# Designing a nanobody against a DUF2634 protein

Target, a DUF2634 domain-containing protein from Eubacteriales: MQDIKFDFNNSIIIKNNDVIKIEDNEQILQNIKIEMLTNEGDVFYDLEFGYSLYDFLHREINEMLIHEIRHRIITKLSRRPYVDSSSINIQSKQKTDKLIFNVRFYINEYFSEITLLLDRVKVEVI

Starting nanobody, numbered sequentially along the chain: QVQLVESGGGLVQAGDSLTLSCAASGRTISDYSMGWFRQHPGKEREFVASISWDRGRTYYADSVKGRFTISRDDVKNMVYLQMNSLKPEDTAVYYCAASDLYGILRWEDVYDYWGQGTQVTVSS

Folding the sequences together gives this model.
């Protein structure tokens, strides 16, 4: 007997007493975060993997830089087939010498959110 | 501009619980991500907890995870920090803060509005 239960509020699919899908979405989100911290060309088996955000750290902060970073995020997220590219929403703000980007999107049917901080020396993601 | 006033601090014993409140005025907090920070004597202010302005998402410093709970009541314009299993290491001035950015925000620089702080002292 096969039991299939859906719990869309907790993003859990239970099939044959196995918990699936929620771990897949968390792994996908973690992989996106790793890519944000990776430079293109550093992963030899996938030379296009990475956001190369470290290239921006020494640049003068202005609206053009913010636009370039937003574009890079949208382009890289949109390459992933399970990301709903029409759902991508990015809020950006400059606070002194820091840039903060709040990135919202859906992985399949699940809401996802990442906050990026860039300053002169580091890139952080949560 | 939003104004924040913390309350509920005091002297408690290790193992006790305490609830801090942050009353907001001037603007509704429904448009703000909220956070709690604390400052130990002689140290820099450190992150404690954050709650996003929507969807109720929360994030905690490792040192308080499992013991502290941040919550918000947008109708009452209040933010709370429930502190359980208090330790002497939790002794600090606790600050409520607000940011107009979405999401989970652990960096103090992104918060624009701050309360005056409330003292929490946990004795052995």
């Amino acid at each position: 007997m096969q039991d299939i239960k859906f719990d869309f509020n907790n993003s859990i699919i239970i099939k044959n007493n196995d918990v699936i899908k929620i771990e897949d979405n968390e792994q996908i989100l973690q992989n996106i975060k790793i890519e944000m911290l990776t430079n293109e060309g550093d992963v030899f088996y996938d030379l296009e993997f990475g956001y190369s955000l470290y290239d921006f750290l020494h640049r003068e902060i202005n609206e053009m830089l913010i636009h370039e970073i937003r574009h890079r995020i949208i382009t890289k997220l949109s390459r992933r087939p399970y990301v709903d590219s029409s759902s991508i929403n990015i809020q950006s703000k400059q606070k002194t010498d820091k840039l903060i980007f709040n990135v919202r999107f859906y992985i399949n049917e699940y809401f996802s959110e990442i906050t990026l901080l860039l300053d002169r020396v580091k890139v952080e993601v949560i | 501009q939003v104004q924040l006033v913390e309350s509920g601090g005091g002297l408690v014993q290790a193992g006790d619980s305490l609830t801090l409140s942050c009353a907001a005025s001037g603007r509704t907090i429904s448009d703000y991500s909220m956070g709690w920070f604390r400052q130990h004597p002689g140290k820099e202010r450190e992150f404690v907890a954050s709650i996003s302005w929507d969807r109720g998402r929360t994030y905690y410093a490792d040192s308080v995870k499992g013991r502290f709970t941040i919550s918000r009541d947008d109708v009452k314009n209040m933010v709370y920090l429930q502190m359980n299993s208090l330790k002497p290491e939790d002794t600090a001035v606790y600050y409520c803060a607000a940011s107009d950015l979405y999401g989970i925000l652990r960096w103090e620089d992104v918060y624009d509005y701050w309360g005056q702080g409330t003292q929490v002292t946990v004795s052995s």

All structures here are predicted, and every binding outcome is computed from them rather than measured.

## Contacts from CDR2 and CDR3

Modeling suggests that, upon swapping Trp107 to Phe and Val110 to Glu, the nanobody loses much of its affinity. In the starting design, our first incumbent, Trp107 lies against the target's Thr115, Leu117, Glu124 and Ile126 and hydrogen-bonds to Glu124, while Val110 touches its Ile100. The variant has no reliable placement, but a charge beside that nonpolar isoleucine could be costly.

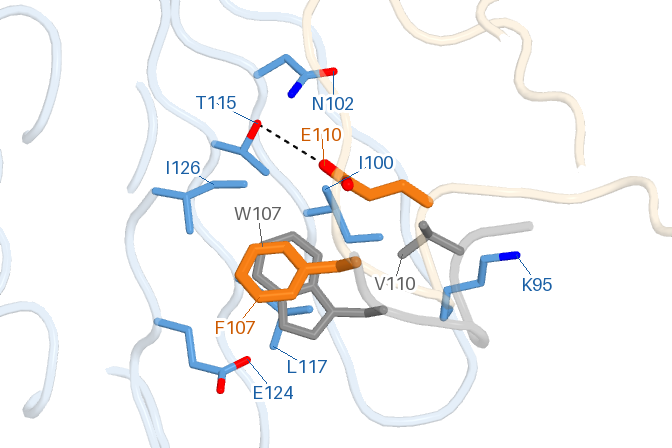
Trp107 to Phe and Val110 to Glu near target Ile100, Leu117 and Glu124, with old side chains gray, new ones orange and target residues blue. The close-ups each come from a single predicted structure, whose polar contacts are dashed; the text goes by what most predictions agree on, which may be fewer bonds.

Swapping Trp53 to Ser, Arg55 to Gly, Ile104 to Ser and Trp107 to Phe is predicted to reduce affinity relative to the incumbent. Phe107 covers the same patch but lacks the indole NH for a hydrogen bond. Gly55 gives up the target's Tyr106 and Phe111, and Ser104 trades contact with its Ile126 for a backbone hydrogen bond to its Glu113. Two salt bridges elsewhere also disappear.

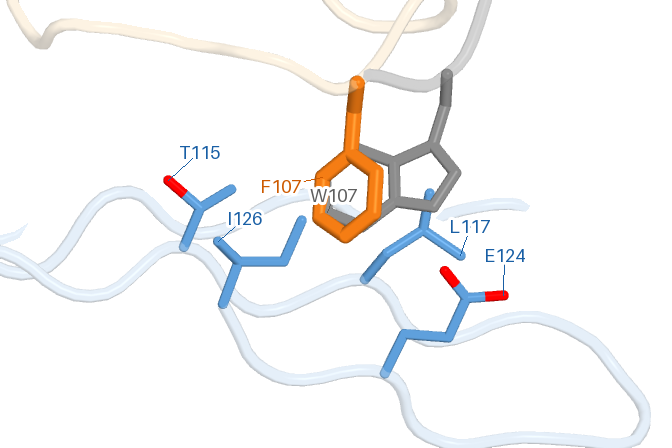
Trp107 to Phe with target Thr115, Leu117, Glu124 and Ile126.

The design with Arg55 to Gly and Asp100 to Ala shows a large loss in computed affinity. The incumbent's Asp100 forms a salt bridge with the target's Lys93, which alanine cannot do, and Arg55 again loses its side chain. With the complex unresolved, neither swap can be singled out.

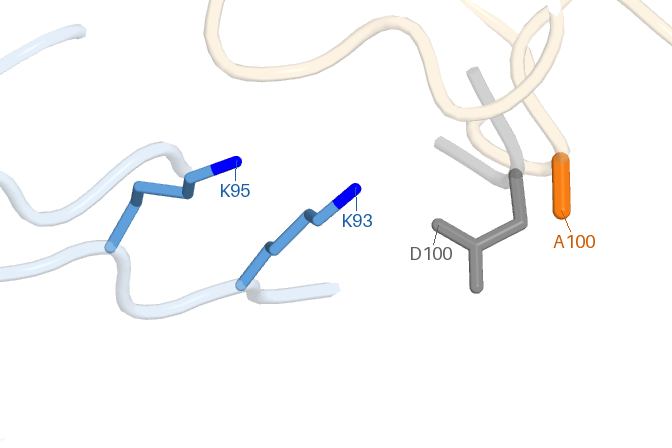
Asp100 to Ala with target Lys93 and Lys95.

## The middle of CDR3

The mutant with Trp53 to Ser, Tyr59 to Phe, Leu101 to Met and Tyr102 to Gln is expected to bind more tightly than the incumbent. Leu101 touches the target's Gln91, Lys93 and Ile100, and the longer, flexible Met101 adds Ser92, Phe101 and Asn102. Gln102 gains hydrogen bonds to the target's Asn102, through backbone, and Arg104. Phe59 still meets target Ile126, and Trp53 had little contact to lose. Broader packing and polar pairing probably help, and all four swaps enter the new incumbent.

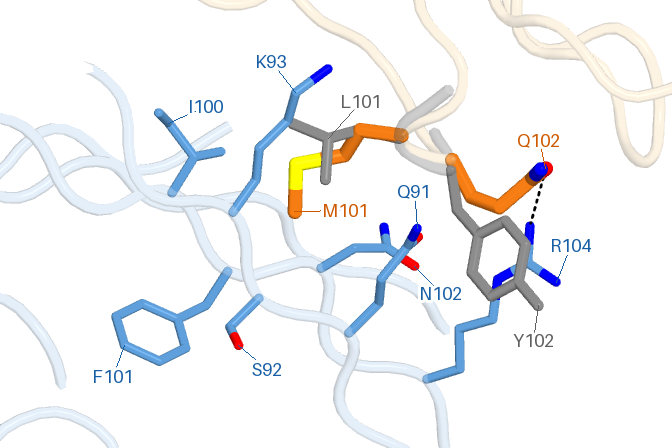
Leu101 to Met and Tyr102 to Gln with target Gln91, Lys93, Ile100, Asn102 and Arg104.

The predicted effect of Met101 to Gly and Gln102 to Tyr on binding is negative. Glycine only grazes the target's Lys93, where methionine spans two strands. Tyr102 rests against target Gln91 and Asn102 without glutamine's hydrogen bonds. Either loss could matter.

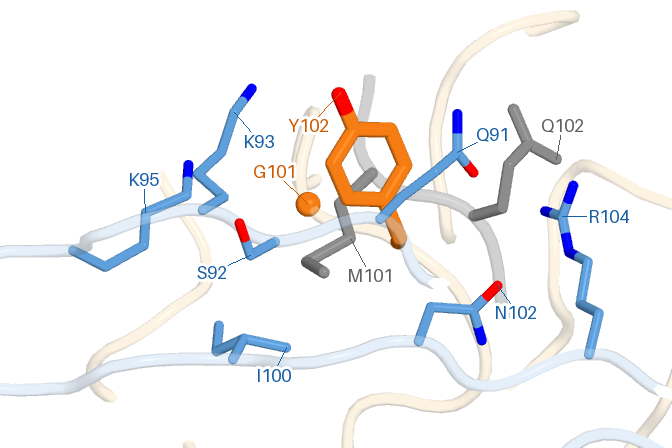
Met101 to Gly and Gln102 to Tyr with target Gln91, Lys93, Asn102 and Arg104.

Modeling suggests that, with Gly103 to Ala and Asp109 to Tyr, the nanobody loses affinity. Ala103 gains contact with the target's Asn102, and Tyr109 spreads over its Lys95, Lys98, Ile100 and Leu117. However, Asp109's salt bridge to Lys98 goes, and Met101 loses some packing. The extra surface apparently fails to compensate.

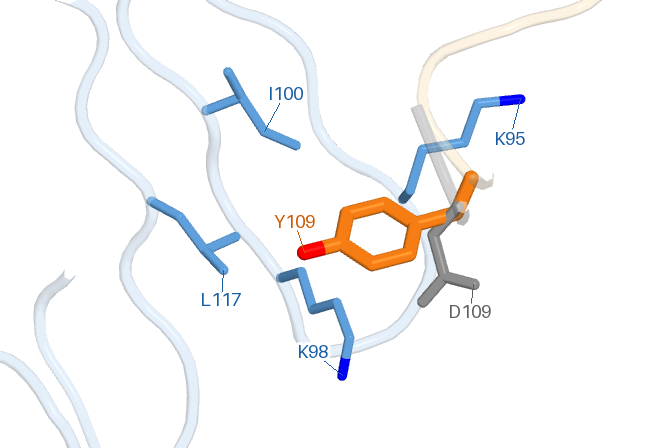
Asp109 to Tyr with target Lys95, Lys98, Ile100 and Leu117.

## Position 100 and the surface around Ile126

Swapping Phe59 to Trp and Asp100 to Gln is predicted to reduce affinity. Trp59 meets the target's Ile126 as phenylalanine does. Neutral Gln100 loses the salt bridge to target Lys93 and the backbone hydrogen bond to Gln91, and the nanobody's Ser99 also releases Lys93. Poorer pairing of that lysine is a likely cost.

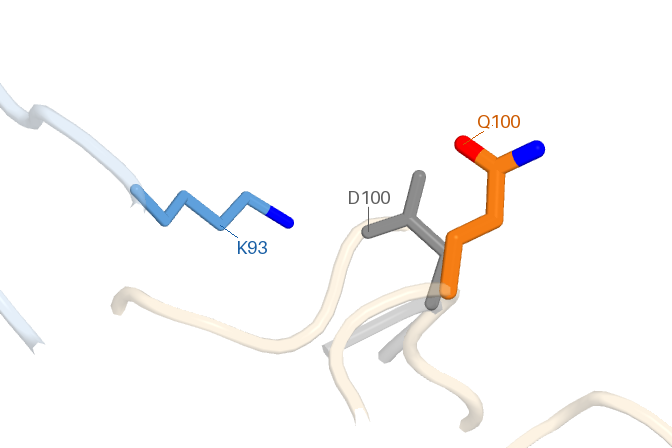
Asp100 to Gln with target Lys93.

The design with Asp100 to Asn, Leu105 to Ile, Arg106 to Phe and Val110 to Thr shows a steep drop in computed affinity. Its position on the target is uncertain, but the swaps remove the charges that pair with target Lys93 and Glu124, and put a hydroxyl where valine meets target Ile100. Leu105 has little contact to begin with.

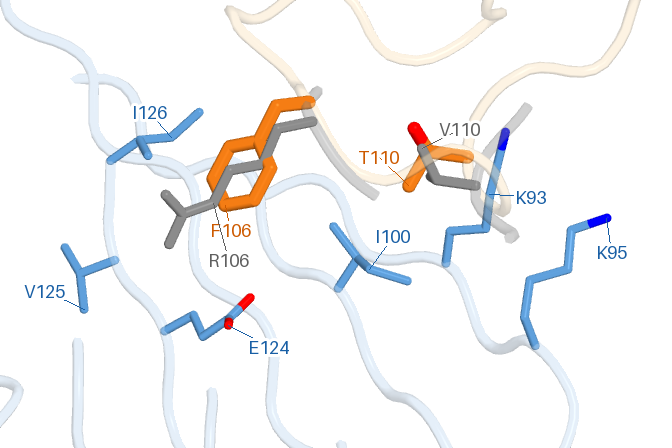
Val110 to Thr and Arg106 to Phe with target Lys93, Ile100, Glu124 and Ile126.

The mutant with Arg57 to Tyr, Phe59 to Trp, Gln102 to Tyr and Trp107 to Asp is expected to bind far less tightly than the incumbent. Asp107 finds a salt bridge with the target's Lys98 but abandons most of tryptophan's broad, largely nonpolar patch. Tyr57 loses the salt bridge to target Glu113, and Tyr102 the hydrogen bond to target Arg104, while Trp59 keeps its contact. One new ion pair seems a poor exchange.

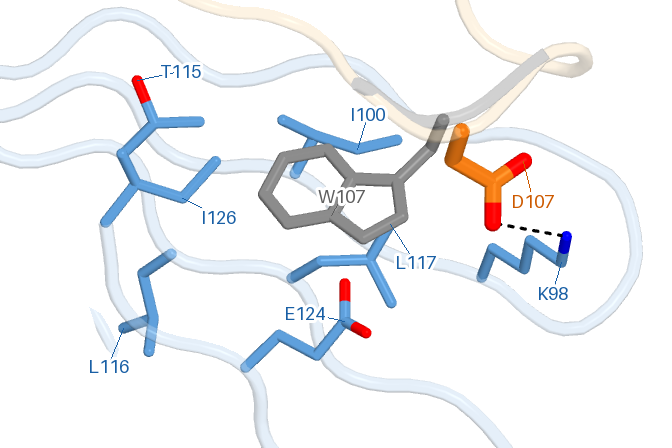
Trp107 to Asp with target Lys98, Thr115, Leu117, Glu124 and Ile126.

The predicted effect of Ser99 to Asp and Asp100 to Arg is positive. Asp99 replaces serine's hydrogen bond to the target's Lys93 with a salt bridge, while Arg100 only brushes its Gln91. This suggests a reading of the earlier swaps at 100: the lysine favors an acid in this stretch, and either position can supply it. Both swaps join the incumbent.

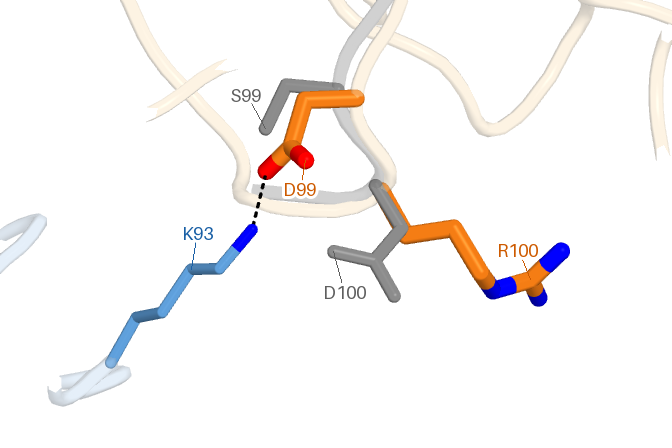
Ser99 to Asp and Asp100 to Arg with target Lys93.

## CDR2 and the charged contacts

Modeling suggests that, upon swapping Asp54 to Tyr and Arg55 to Ile, the nanobody gains affinity. Tyr54 surrenders a salt bridge to the target's Arg104, but the nanobody's Ser53 now hydrogen-bonds to that residue. Ile55 loses the hydrogen bond to target Tyr106 yet keeps contact with Phe111, a suitable nonpolar partner. The nanobody's Arg57 adds a hydrogen bond to the backbone of target Glu113, despite nearing the like-charged Lys33. The loop may simply settle better, and this design becomes the incumbent.

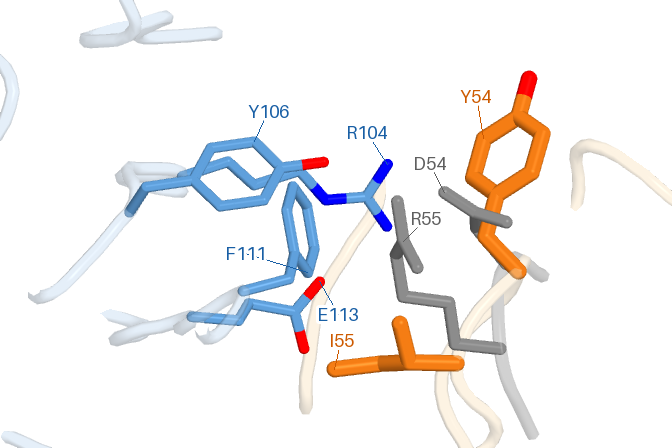
Asp54 to Tyr and Arg55 to Ile with target Arg104, Tyr106, Phe111 and Glu113.

Swapping Asp109 to Glu and Asp112 to Gly is predicted to reduce affinity sharply. In the incumbent, Asp109 pairs with the target's Lys98, and Asp112 with its Lys93 and Lys95. No dependable complex emerges. Glutamate keeps its charge, so losing the acid at 112 is the likelier cause, though the extra length at 109 may matter.

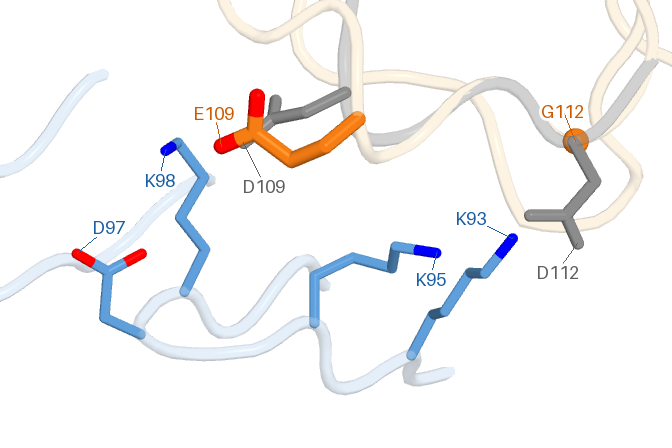
Asp109 to Glu and Asp112 to Gly, laid onto the incumbent's pose, with target Lys93, Lys95 and Lys98.

The design with Arg57 to Trp, Phe59 to Asn, Gly103 to Asn and Leu105 to Tyr shows a large loss in computed affinity. Arg57 forms a salt bridge with the target's Glu113 and hydrogen bonds to Thr115 and the backbone of Glu113 and Ile126, whereas Trp57 merely leans on Glu113. Asn59 loses Ile126. New contacts from Asn103 to Thr115 and from Tyr105 to Ile126 evidently fall short.

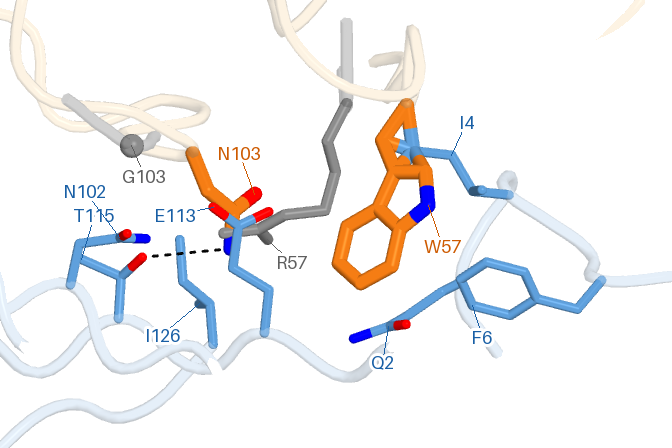
Arg57 to Trp and Gly103 to Asn with target Asn102, Glu113, Thr115 and Ile126.

The mutant with Arg57 to Trp and Gln102 to Ala is expected to bind much less tightly than the incumbent. Trp57 again lacks arginine's polar network. Ala102 keeps the backbone hydrogen bond to the target's Gln91, but both it and the nanobody's Ser53 lose their bonds to target Arg104. Both polar sites probably matter.

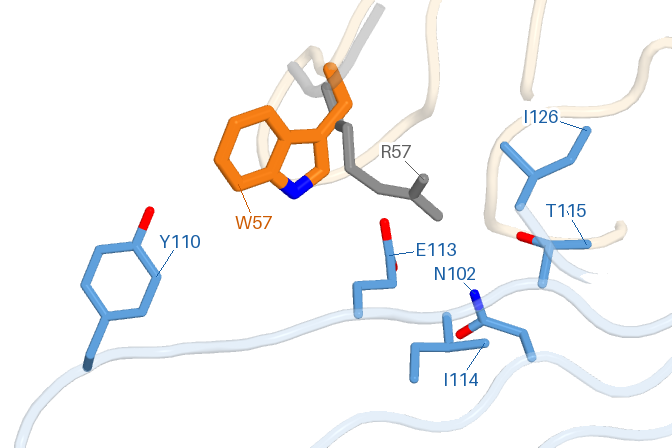
Arg57 to Trp with target Glu113, Thr115 and Ile126.

## CDR3 across the target's strands

The predicted effect of Ile104 to Arg and Asp109 to Tyr is strongly negative. The swaps put a charge where isoleucine meets the target's Ile126 and remove the acid that pairs with its Lys98. Both could hurt, but the variant's placement is too uncertain to tell.

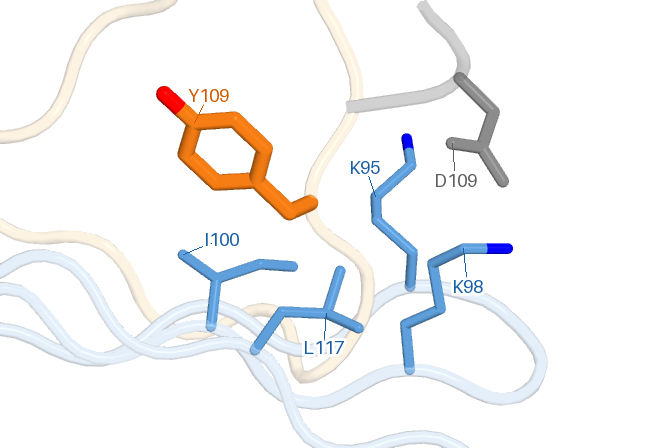
Asp109 to Tyr, laid onto the incumbent's pose, with target Lys95, Lys98, Ile100 and Leu117.

Modeling suggests that, with Ser53 to Trp, Met101 to Val, Gly103 to Lys and Arg106 to Tyr, the nanobody loses much of its affinity. The swaps remove the side chains that bond to target Arg104 and Glu124, shorten residue 101 and add bulk at 103. No trustworthy complex is available to separate these effects.

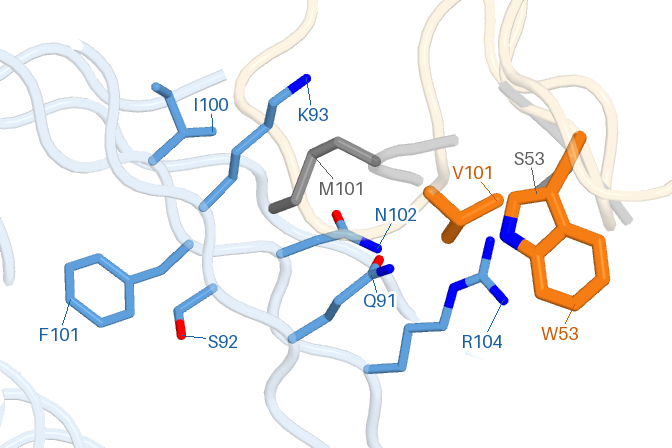
Met101 to Val and Ser53 to Trp, laid onto the incumbent's pose, with target Gln91, Lys93, Ile100 and Arg104.

## What the target wants

The best design carries Ser53, Tyr54, Ile55, Phe59, Asp99, Arg100, Met101 and Gln102. Its interface is confidently modeled, and it is predicted to bind far better than the start.

Final sequence: QVQLVESGGGLVQAGDSLTLSCAASGRTISDYSMGWFRQHPGKEREFVASISSYIGRTFYADSVKGRFTISRDDVKNMVYLQMNSLKPEDTAVYYCAADRMQGILRWEDVYDYWGQGTQVTVSS

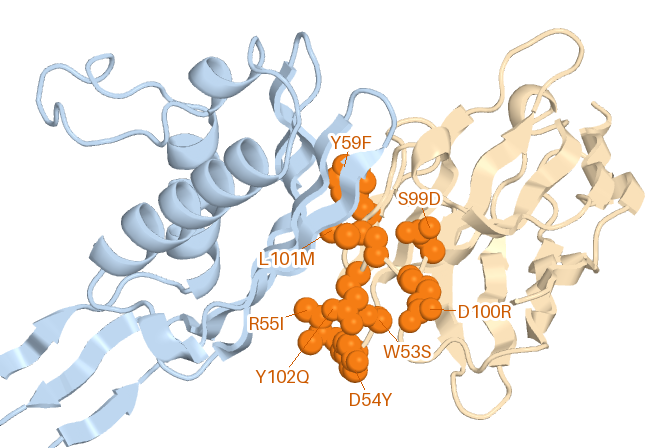
The final complex, target pale blue and nanobody pale orange, with side chains that differ from the start as orange spheres.

Because swaps always come in groups, the preferences at single positions are inferences. The predictions favor nanobody acids at 99 (or 100), 109 and 112, facing the target's Lys93, Lys95 and Lys98. They favor arginines at 57 and 106, facing its Glu113 and Glu124, and neutral hydrogen-bonding partners, Ser53 and Gln102, for its Arg104.

For packing, they favor a long, flexible Met101 across the target strands bearing Lys93 and Ile100, and Trp107 on the patch around Leu117. Nonpolar side chains suit the rest: Ile55 on target Phe111, Phe59 and Ile104 on Ile126, and Val110 on Ile100.

The predictions argue against replacing the charged anchors with aromatics, shrinking residue 101, enlarging Gly103, or putting charges at 104, 107 or 110. A polar contact seems most safely given up when a neighboring residue takes over its partner.